Client: The target is a bacterial BrnT family toxin: MPSDIVCTVQENYVEHYSLGMEFEWDETKAATNQKKHGVSFEEAKTVFDNPLALIFDDEEHSVDEHREIIIGHSRNNRLLLVSYTERPNAIRIISARLATRREREDYEQNAF

The starting nanobody, numbered sequentially along its chain, is: EVQLVESGGGLVQAGGSLRLSCVASGITSGLKGMAWYRQPPGNERDWVATILFRMIHYADSVKGRFTVSRDNAKNTLYLQMNSLEPEDTATYYCWDKVRRIWGQGTLVTVSS

Backbone model:
């Protein structure tokens, strides 16, 4: 696939080029997440296009896999926390939810 | 611990070019979320550019003139600055979005 940039951020800087990101997830987990948290993984992946997003390391140790959390506004302008792991050629979304009030406050303190 | 060290700043005539480097030292798994900011003399820090995973975003004021790149083997983030203008005069900082740490800064002065 050519490198089309689908970058929708609050500032809309780049539309014709991207480094290309592929996402994957378990469809059963996506359905459960939507029911439980009201957030689809389709919306969650849009946080990864937000240049204002912040990343937090999960300090839990895994032999094969490293979990992280990204917090940022989705395309629907909701502040989400998305749990994910990075694969060689994809980002695997594990769960997604709205930020709590405290998490939003922390996010705003660091952002900008 | 992780530290960021910027270099490559200096005095350059308008229209000229500089390449800034930001070397990350310490234990890191790569430069997946990094940004460049700049602080003009007597002003607040302004966002310049962000690289997040494989997405790159630029502030309008630098689009087409500045390019961000990275070399993960060297843990180094670059900012190539072309067609420099006096308004680009500032101390340039790199910012690690994962660890939320700043570099010490490198001064760029663009003369007429």
């Amino acid at each position: 696939m050519p490198s089309d940039i689908v970058c929708t951020v609050q500032e809309n800087y780049v539309e014709h080029y991207s480094l290309g990101m592929e996402f994957e997830w378990d469809e059963t987990k996506a359905a459960t997440n939507q029911k439980k948290h009201g957030v689809s993984f389709e919306e969650a992946k849009t946080v990864f296009d937000n240049p204002l997003a912040l990343i937090f390391d999960d300090e839990e140790h895994s032999v094969d896999e490293h979990r992280e959390i990204i917090i940022g506004h989705s395309r629907n302008n909701r502040l989400l926390l998305v749990s994910y792991t990075e694969r060689p050629n994809a980002i695997r979304i594990i769960s997604a939810r709205l930020a709590t009030r405290r998490e939003r406050e922390d996010y705003e303190q660091n952002a900008f | 611990e992780v530290q960021l060290v910027e270099s490559g700043g200096g005095l350059v005539q308008a229209g000229g070019s500089l390449r800034l480097s930001c070397v990350a030292s310490g234990i890191t798994s790569g430069l997946k979320g990094m940004a460049w900011y700049r602080q003009p003399p007597g002003n607040e820090r302004d966002w310049v550019a962000t690289i997040l995973f494989r997405m790159i975003h630029y502030a309008d004021s630098v689009k087409g003139r500045f390019t961000v790149s990275r070399d993960n083997a060297k843990n180094t983030l670059y900012l190539q600055m072309n067609s420099l203008e006096p308004e680009d005069t500032a101390t340039y900082y790199c910012w690690d979005k994962v660890r939320r740490i700043w570099g010490q800064g490198t001064l760029v002065t663009v003369s007429s």

Consultant: All structures and binding effects discussed here are computed, and none is measured.

Client: What does p.Arg54Pro do in the nanobody's CDR2?

Consultant: Arg54 hydrogen-bonds to the backbone of target Pro88. With proline, predicted affinity falls, and no reliable pose emerges. Proline cannot donate that bond and may also constrain the loop, so the starting design remains the working design.

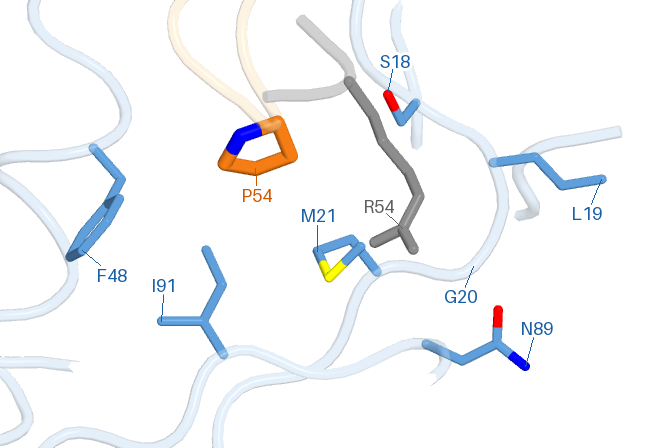
The p.Arg54Pro change near target Met21, Phe48 and Asn89, with the old side chain gray, the new one orange and target residues blue. Only one of the repeated predictions is pictured each time, with dashes for its possible hydrogen bonds; the text goes by what most predictions agree on, which may be fewer bonds.

Client: What about p.Arg54Lys with p.Lys97Glu?

Consultant: Arg54 has its bond to target Pro88, while Lys97 in CDR3 hydrogen-bonds to the backbone of target Pro51 and Ala53. This design ranks worse and is dropped. Its placement is uncertain. Glutamate's side chain probably cannot donate to backbone carbonyls as lysine's can, though either change could be responsible.

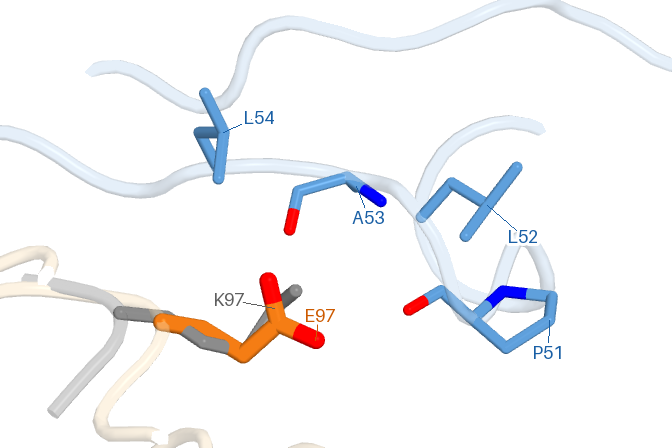
The p.Lys97Glu change beside target Pro51, Leu52, Ala53 and Leu54.

Client: And p.Phe53Glu with p.Tyr58Phe, both in CDR2?

Consultant: Phe53 nestles among target Met21, Phe48, Ile55, Tyr84, Glu86 and Ile91; Tyr58 has no steady contact. Predicted affinity falls, so neither change stays. There is no dependable pose, but the likelier cause is putting a negative charge in a largely hydrophobic pocket, beside the target's own Glu86.

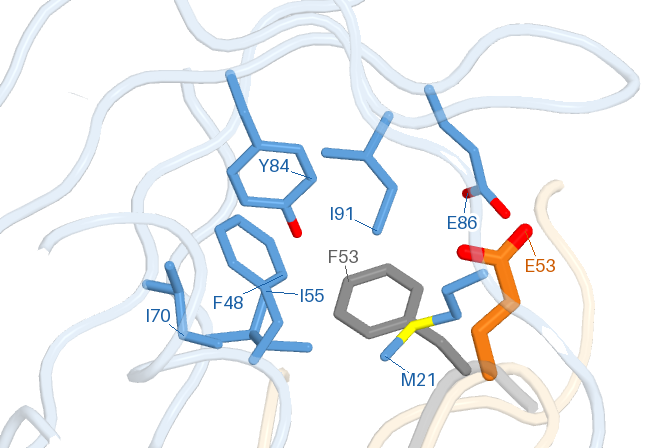
The p.Phe53Glu variant laid onto the earlier pose, among target Met21, Phe48, Tyr84 and Glu86.

Client: How do p.Met55Lys and p.His57Phe fare?

Consultant: In CDR2, Met55 rests against target Met21, and His57 lies against target Asp49 and Pro51, hydrogen-bonding to the Asp49 backbone. The pair ranks better and becomes the working design.

Lys55 keeps the Met21 contact and adds a salt bridge to Asp49. Phe57 gives up the hydrogen bond but touches target Tyr13 as well as Asp49 and Pro51. The pose shifts, separating binder Leu52 from target Ile55 and breaking a salt bridge between binder Arg99 and target Asp57. The new charge pair and ring contacts plausibly outweigh those losses, though their shares are unknown.

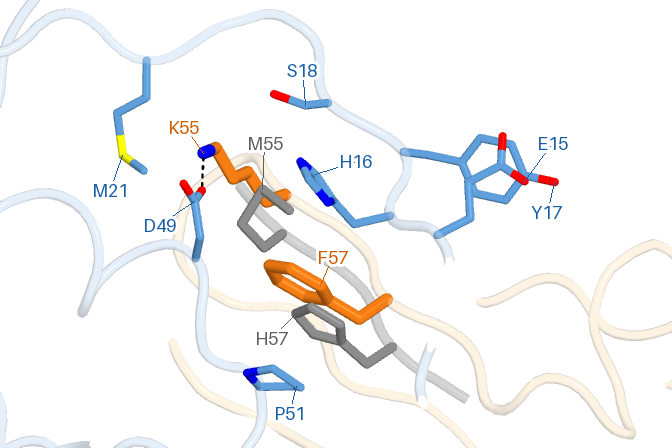
The p.Met55Lys and p.His57Phe changes near target Met21, Asp49 and Pro51.

Client: What happens with p.Arg54Asp and p.Lys97Gln?

Consultant: In the current pose Arg54 only grazes target Ser18 through Met21, while Lys97 still bonds to the backbone of target Pro51 and Ala53. Predicted affinity rises, and both changes join the working design.

Gln97 preserves those bonds and adds a backbone-to-backbone hydrogen bond with target Ile55. The pose moves again, bringing binder Trp95 against target Leu54. Asp54 merely brushes target Leu19 and Met21. A neutral donor at 97 may let CDR3 settle against the target's strand, but neither change can take the credit alone.

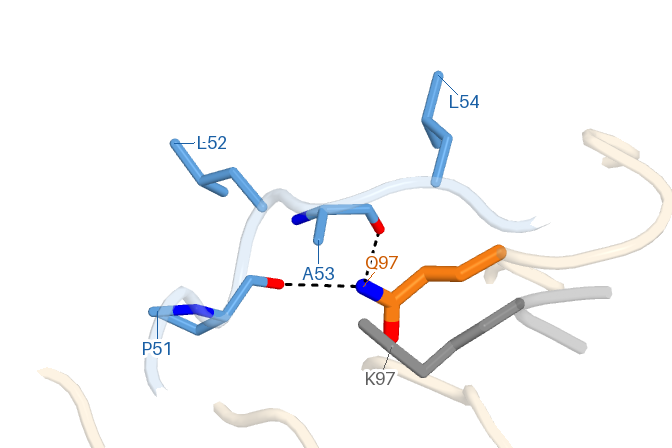
The p.Lys97Gln change beside target Pro51, Leu52, Ala53 and Leu54.

Client: What does p.Leu52Ala do by itself?

Consultant: This CDR2 leucine leans on target Phe48. The design ranks far worse and is set aside. No credible pose remains, suggesting that alanine is too small to fill the hydrophobic space beside that ring.

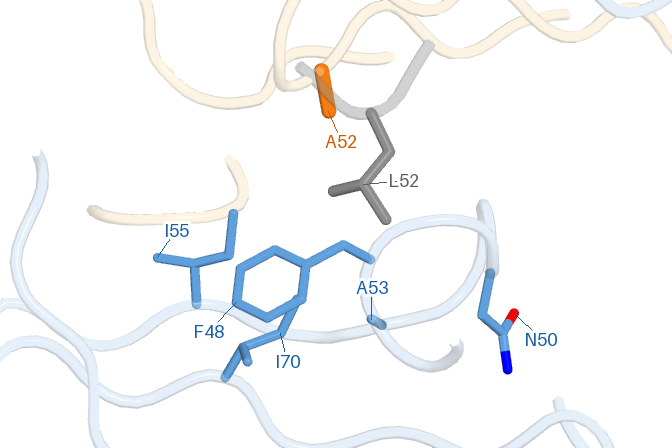
The p.Leu52Ala change near target Phe48, Ala53 and Ile55.

Client: And p.Lys32Thr with p.Asp54Gln?

Consultant: Lys32 in CDR1 forms salt bridges with target Glu68 and Glu86 and touches target Ile55. Asp54 skims target Leu19 and Met21. Predicted affinity falls sharply, leaving the working design as it is.

In a shifted pose, Thr32 scarcely reaches Ile55, and Gln54 only grazes target Gly20 and Met21. Losing the positive charge beside the glutamates is the likeliest explanation, although Gln54 may contribute.

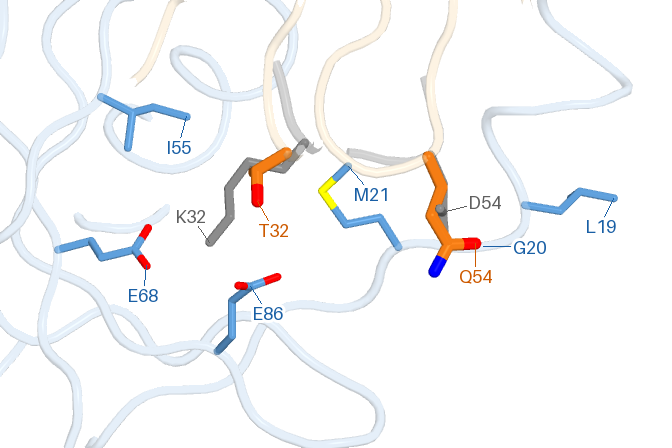
The p.Lys32Thr and p.Asp54Gln changes with target Met21, Ile55, Glu68 and Glu86.

Client: What about p.Gly33Ala, next door in CDR1?

Consultant: Gly33 makes no lasting contact with the target. With alanine the design ranks better, so this change is carried forward.

Ala33 just brushes target Ile55, the pose adjusts, and binder Gln97 gains contact with target Leu54. So light a touch hardly explains the result. Alanine may instead steady the loop, since it allows fewer backbone conformations than glycine.

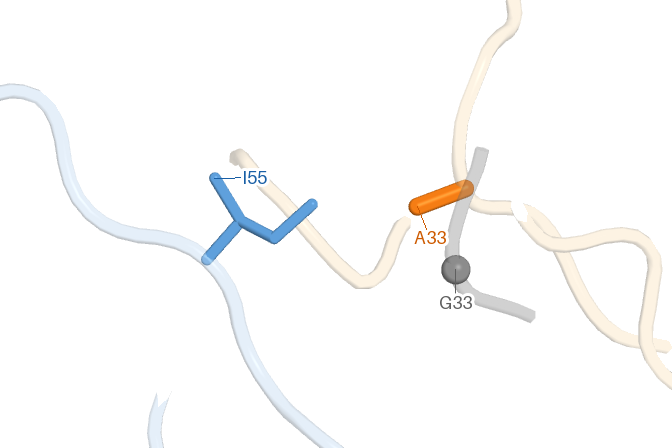
The p.Gly33Ala change beside target Ile55.

Client: How about p.Lys32Leu with p.Asp54Glu?

Consultant: Lys32 pairs with target Glu68 and Glu86, and Asp54 sits at the fringe of target Ser18 and Met21. There is a large fall in predicted affinity, and both changes are discarded. The binder has no settled placement. Leucine offers bulk without charge, which again points to the salt bridges, though position 54 also changes here.

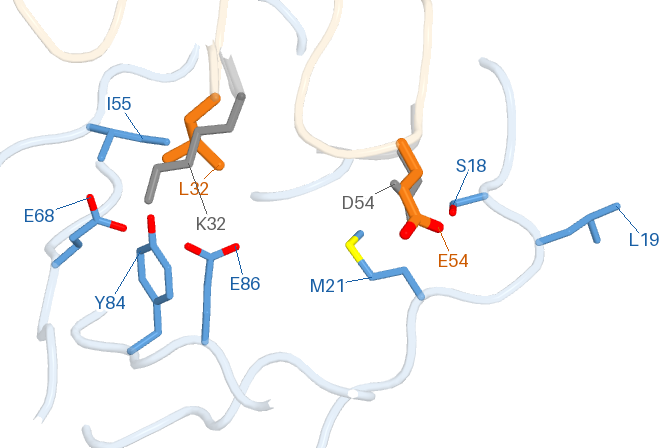
The p.Lys32Leu and p.Asp54Glu variant laid onto the earlier pose, near target Met21, Glu68 and Glu86.

Client: What comes of p.Phe53Leu with p.Arg100Leu?

Consultant: Phe53 fills the pocket around target Phe48. Arg100 in CDR3 lies along target Leu54 and Phe56 and hydrogen-bonds to the backbone of target Ile55. The design ranks about the same, so the working design stands.

Leu53 keeps target Met21, Phe48, Ile55 and Tyr84 but loses Glu86 and Ile91. Leu100 lacks the hydrogen bond, yet keeps Leu54 and Phe56 and reaches target Asn110. Binder Lys32 also presses against target Glu68, and binder Leu52 regains target Ile55. Hydrophobic contact seems to serve at both positions, although a gain at one could hide a loss at the other.

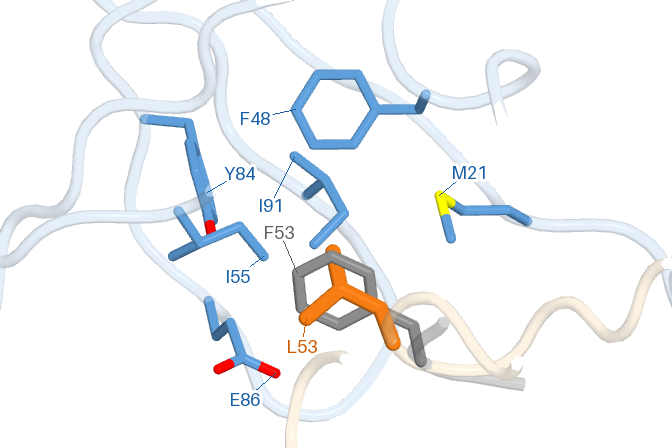
The p.Phe53Leu change among target Met21, Phe48, Ile55, Tyr84, Glu86 and Ile91.

Client: And p.Lys32His with p.Arg100Trp?

Consultant: Lys32 bridges target Glu68 and Glu86, while Arg100 contacts target Leu54, Ile55 and Phe56. This combination ranks far worse and is not kept. No trustworthy pose is found. Histidine is shorter than lysine and mostly uncharged, so it probably cannot sustain the salt bridges; tryptophan might also crowd the strand.

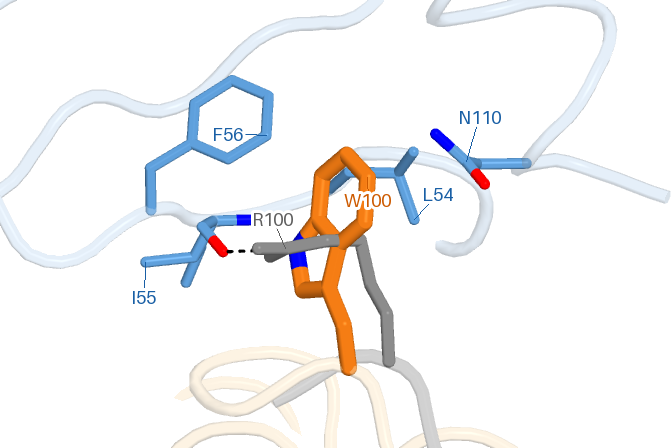
The p.Arg100Trp change near target Leu54, Ile55, Phe56 and Asn110.

Client: What do p.Gln97Tyr and p.Val98Thr do in CDR3?

Consultant: Gln97 bonds to the backbone of target Pro51, Ala53 and Ile55 and touches target Leu54. Val98 sits against target Ile55. Predicted affinity falls steeply, so both original residues stay. The complex has no well-defined pose. Tyrosine may not fit where glutamine does, and threonine puts a hydroxyl into a hydrophobic contact; this design cannot separate those effects.

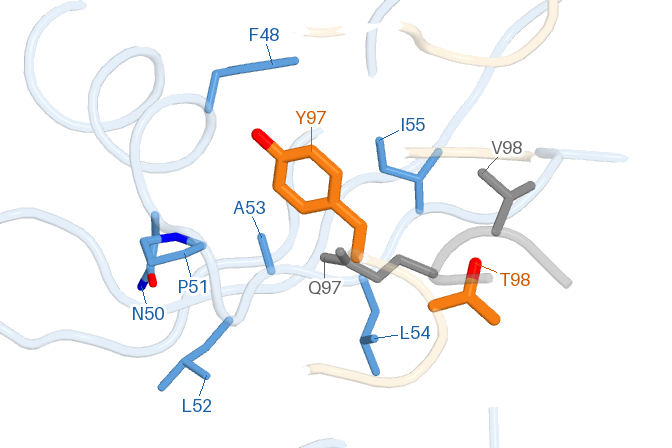
The p.Gln97Tyr and p.Val98Thr changes near target Pro51, Ala53, Leu54 and Ile55.

Client: How does p.Phe53Met do with p.Asp54Val?

Consultant: Phe53 occupies its largely hydrophobic pocket, and Asp54 hardly meets target Ser18 and Met21. The design ranks far worse, and the working design is unchanged.

Met53 retains target Met21, Phe48, Tyr84 and Ile91 but loses Ile55 and Glu86, while Val54 settles against Met21. Leucine at 53 keeps Ile55, so that loss may matter. Alternatively, valine may suit the loop less well than aspartate. The contacts alone do not explain so large a fall.

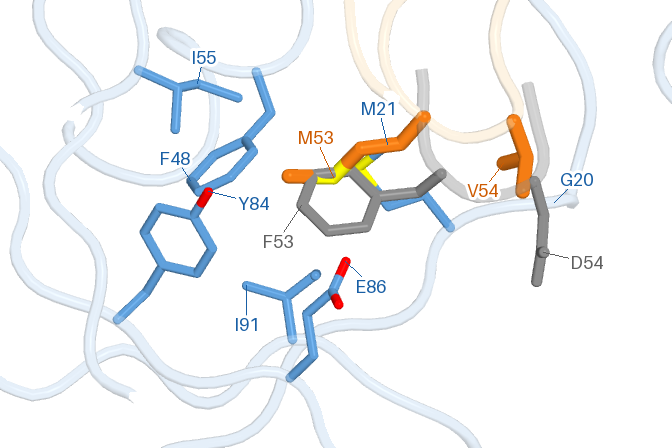
The p.Phe53Met and p.Asp54Val changes near target Met21, Phe48, Ile55 and Tyr84.

Client: What about p.Ile56Val with p.Tyr58Phe?

Consultant: In CDR2, Ile56 grazes target His16, and Tyr58 now shares a backbone-to-backbone hydrogen bond with target Val14. Predicted affinity is essentially unchanged, and the changes are not adopted. The pose shifts, and neither new residue holds a steady contact, suggesting that this edge of the interface contributes little.

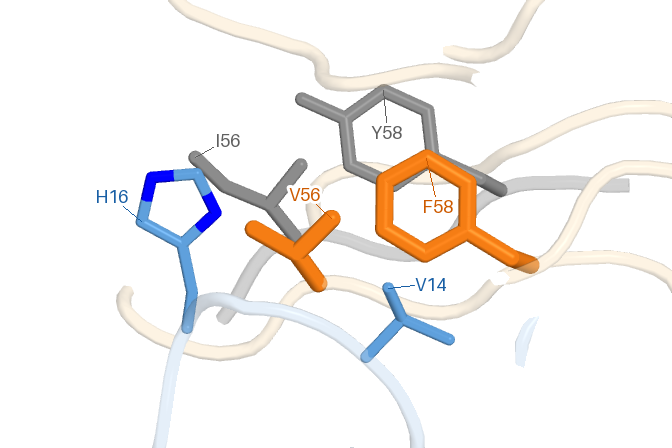
The p.Ile56Val and p.Tyr58Phe changes near target Val14 and His16.

Client: And p.Leu52Val with p.Phe57Val?

Consultant: Leu52 meets target Phe48, and Phe57 covers target Glu15, Asp49 and Pro51. With both valines the design ranks far worse and is left behind.

The pose changes so that both touch only target Pro51. Binder Lys55 gains contact with that proline, but binder Trp47 and Thr50 lose theirs, including Thr50's hydrogen bond to its backbone. The smaller side chains probably cannot hold CDR2 in its previous position.

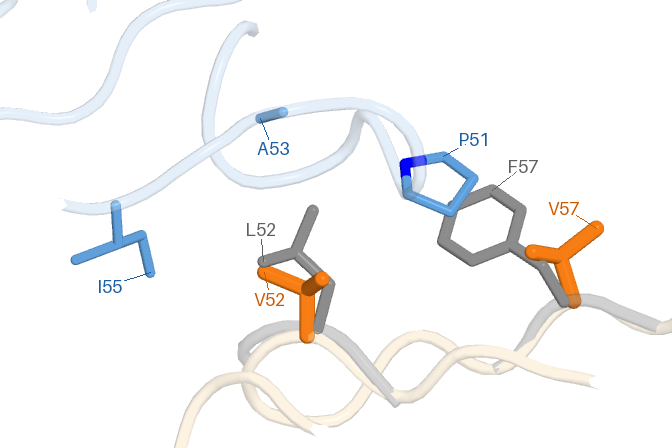
The p.Leu52Val and p.Phe57Val changes near target Pro51, Ala53 and Ile55, with the old binder laid onto the new pose.

Client: What happens with p.Thr50Leu and p.Leu52Ile?

Consultant: Thr50 in CDR2 touches target Pro51 and hydrogen-bonds to its backbone; Leu52 rests on target Phe48. Predicted affinity falls a long way, so neither change is retained. The pose is unresolved. Leucine at 50 adds bulk and removes a hydroxyl, while isoleucine at 52 branches closer to the backbone. Either could spoil a close fit.

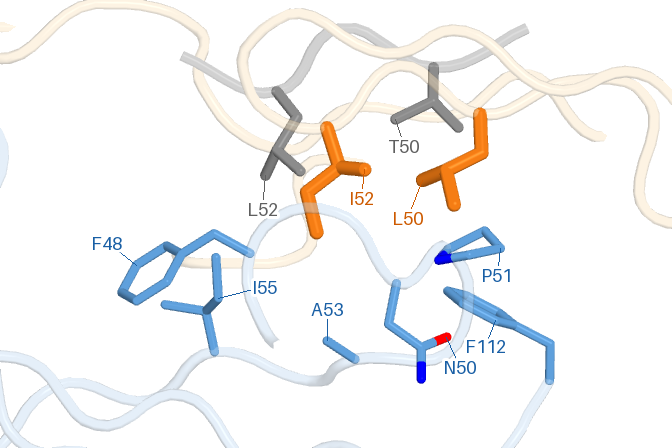
The p.Thr50Leu and p.Leu52Ile changes near target Phe48, Pro51 and Ile55.

Client: And p.Gln97Tyr alone?

Consultant: Gln97 lies against target Leu54, bonding to the backbone of target Pro51, Ala53 and Ile55. The design ranks far worse, and glutamine stays. Again there is no reliable pose, so tyrosine is enough to cause a large predicted loss without p.Val98Thr. Its rigid ring probably cannot fit where slimmer lysine and glutamine reach the backbone.

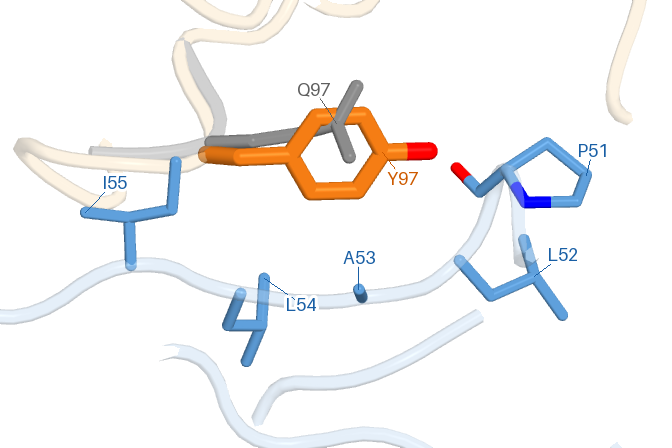
The p.Gln97Tyr variant laid onto the earlier pose, beside target Pro51, Ala53, Leu54 and Ile55.

Client: Which design is best overall?

Consultant: The working design, carrying p.Gly33Ala, p.Arg54Asp, p.Met55Lys, p.His57Phe and p.Lys97Gln, ranks far better than the start and has a confidently predicted interface. Its sequence is: EVQLVESGGGLVQAGGSLRLSCVASGITSGLKAMAWYRQPPGNERDWVATILFDKIFYADSVKGRFTVSRDNAKNTLYLQMNSLEPEDTATYYCWDQVRRIWGQGTLVTVSS

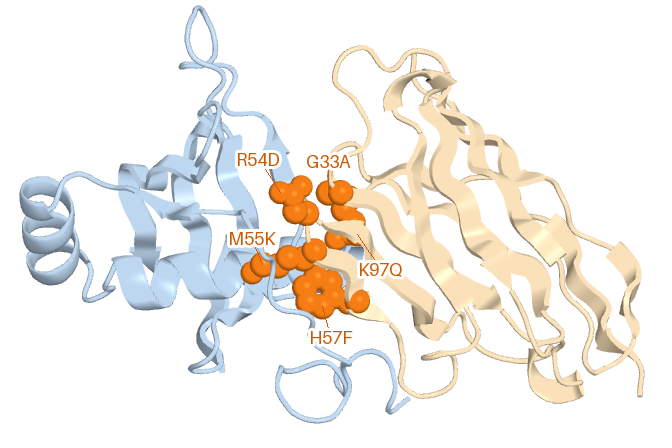
The whole final complex, with the target pale blue, the binder pale orange and side chains differing from the start as orange spheres.

Client: What does this target want from a binder?

Consultant: The predictions favor a hydrophobic center flanked by matched charges. Binder Leu52 meets target Phe48, and Phe53 fills the adjoining pocket, where leucine also appears tolerable. Binder Lys32 pairs with target Glu68 and Glu86, and Lys55 with target Asp49. Around target Pro51, they favor small, hydrogen-bonding Thr50 and the rings of Trp47 and Phe57.

Along target Pro51 to Phe56, they favor a slim hydrogen-bond donor at binder position 97, with nonpolar contact from Trp95, Val98 and Arg100 or perhaps leucine. Alanine is preferred to glycine at 33. Asp54 accompanies a gain, but its own role is unresolved.

The clearest things to avoid are alanine at 52, tyrosine at 97 and, in the starting design, proline at 54. Paired changes also argue, less directly, against removing the charge at 32, putting an acid at 53 or 97, enlarging 50 or shrinking 57.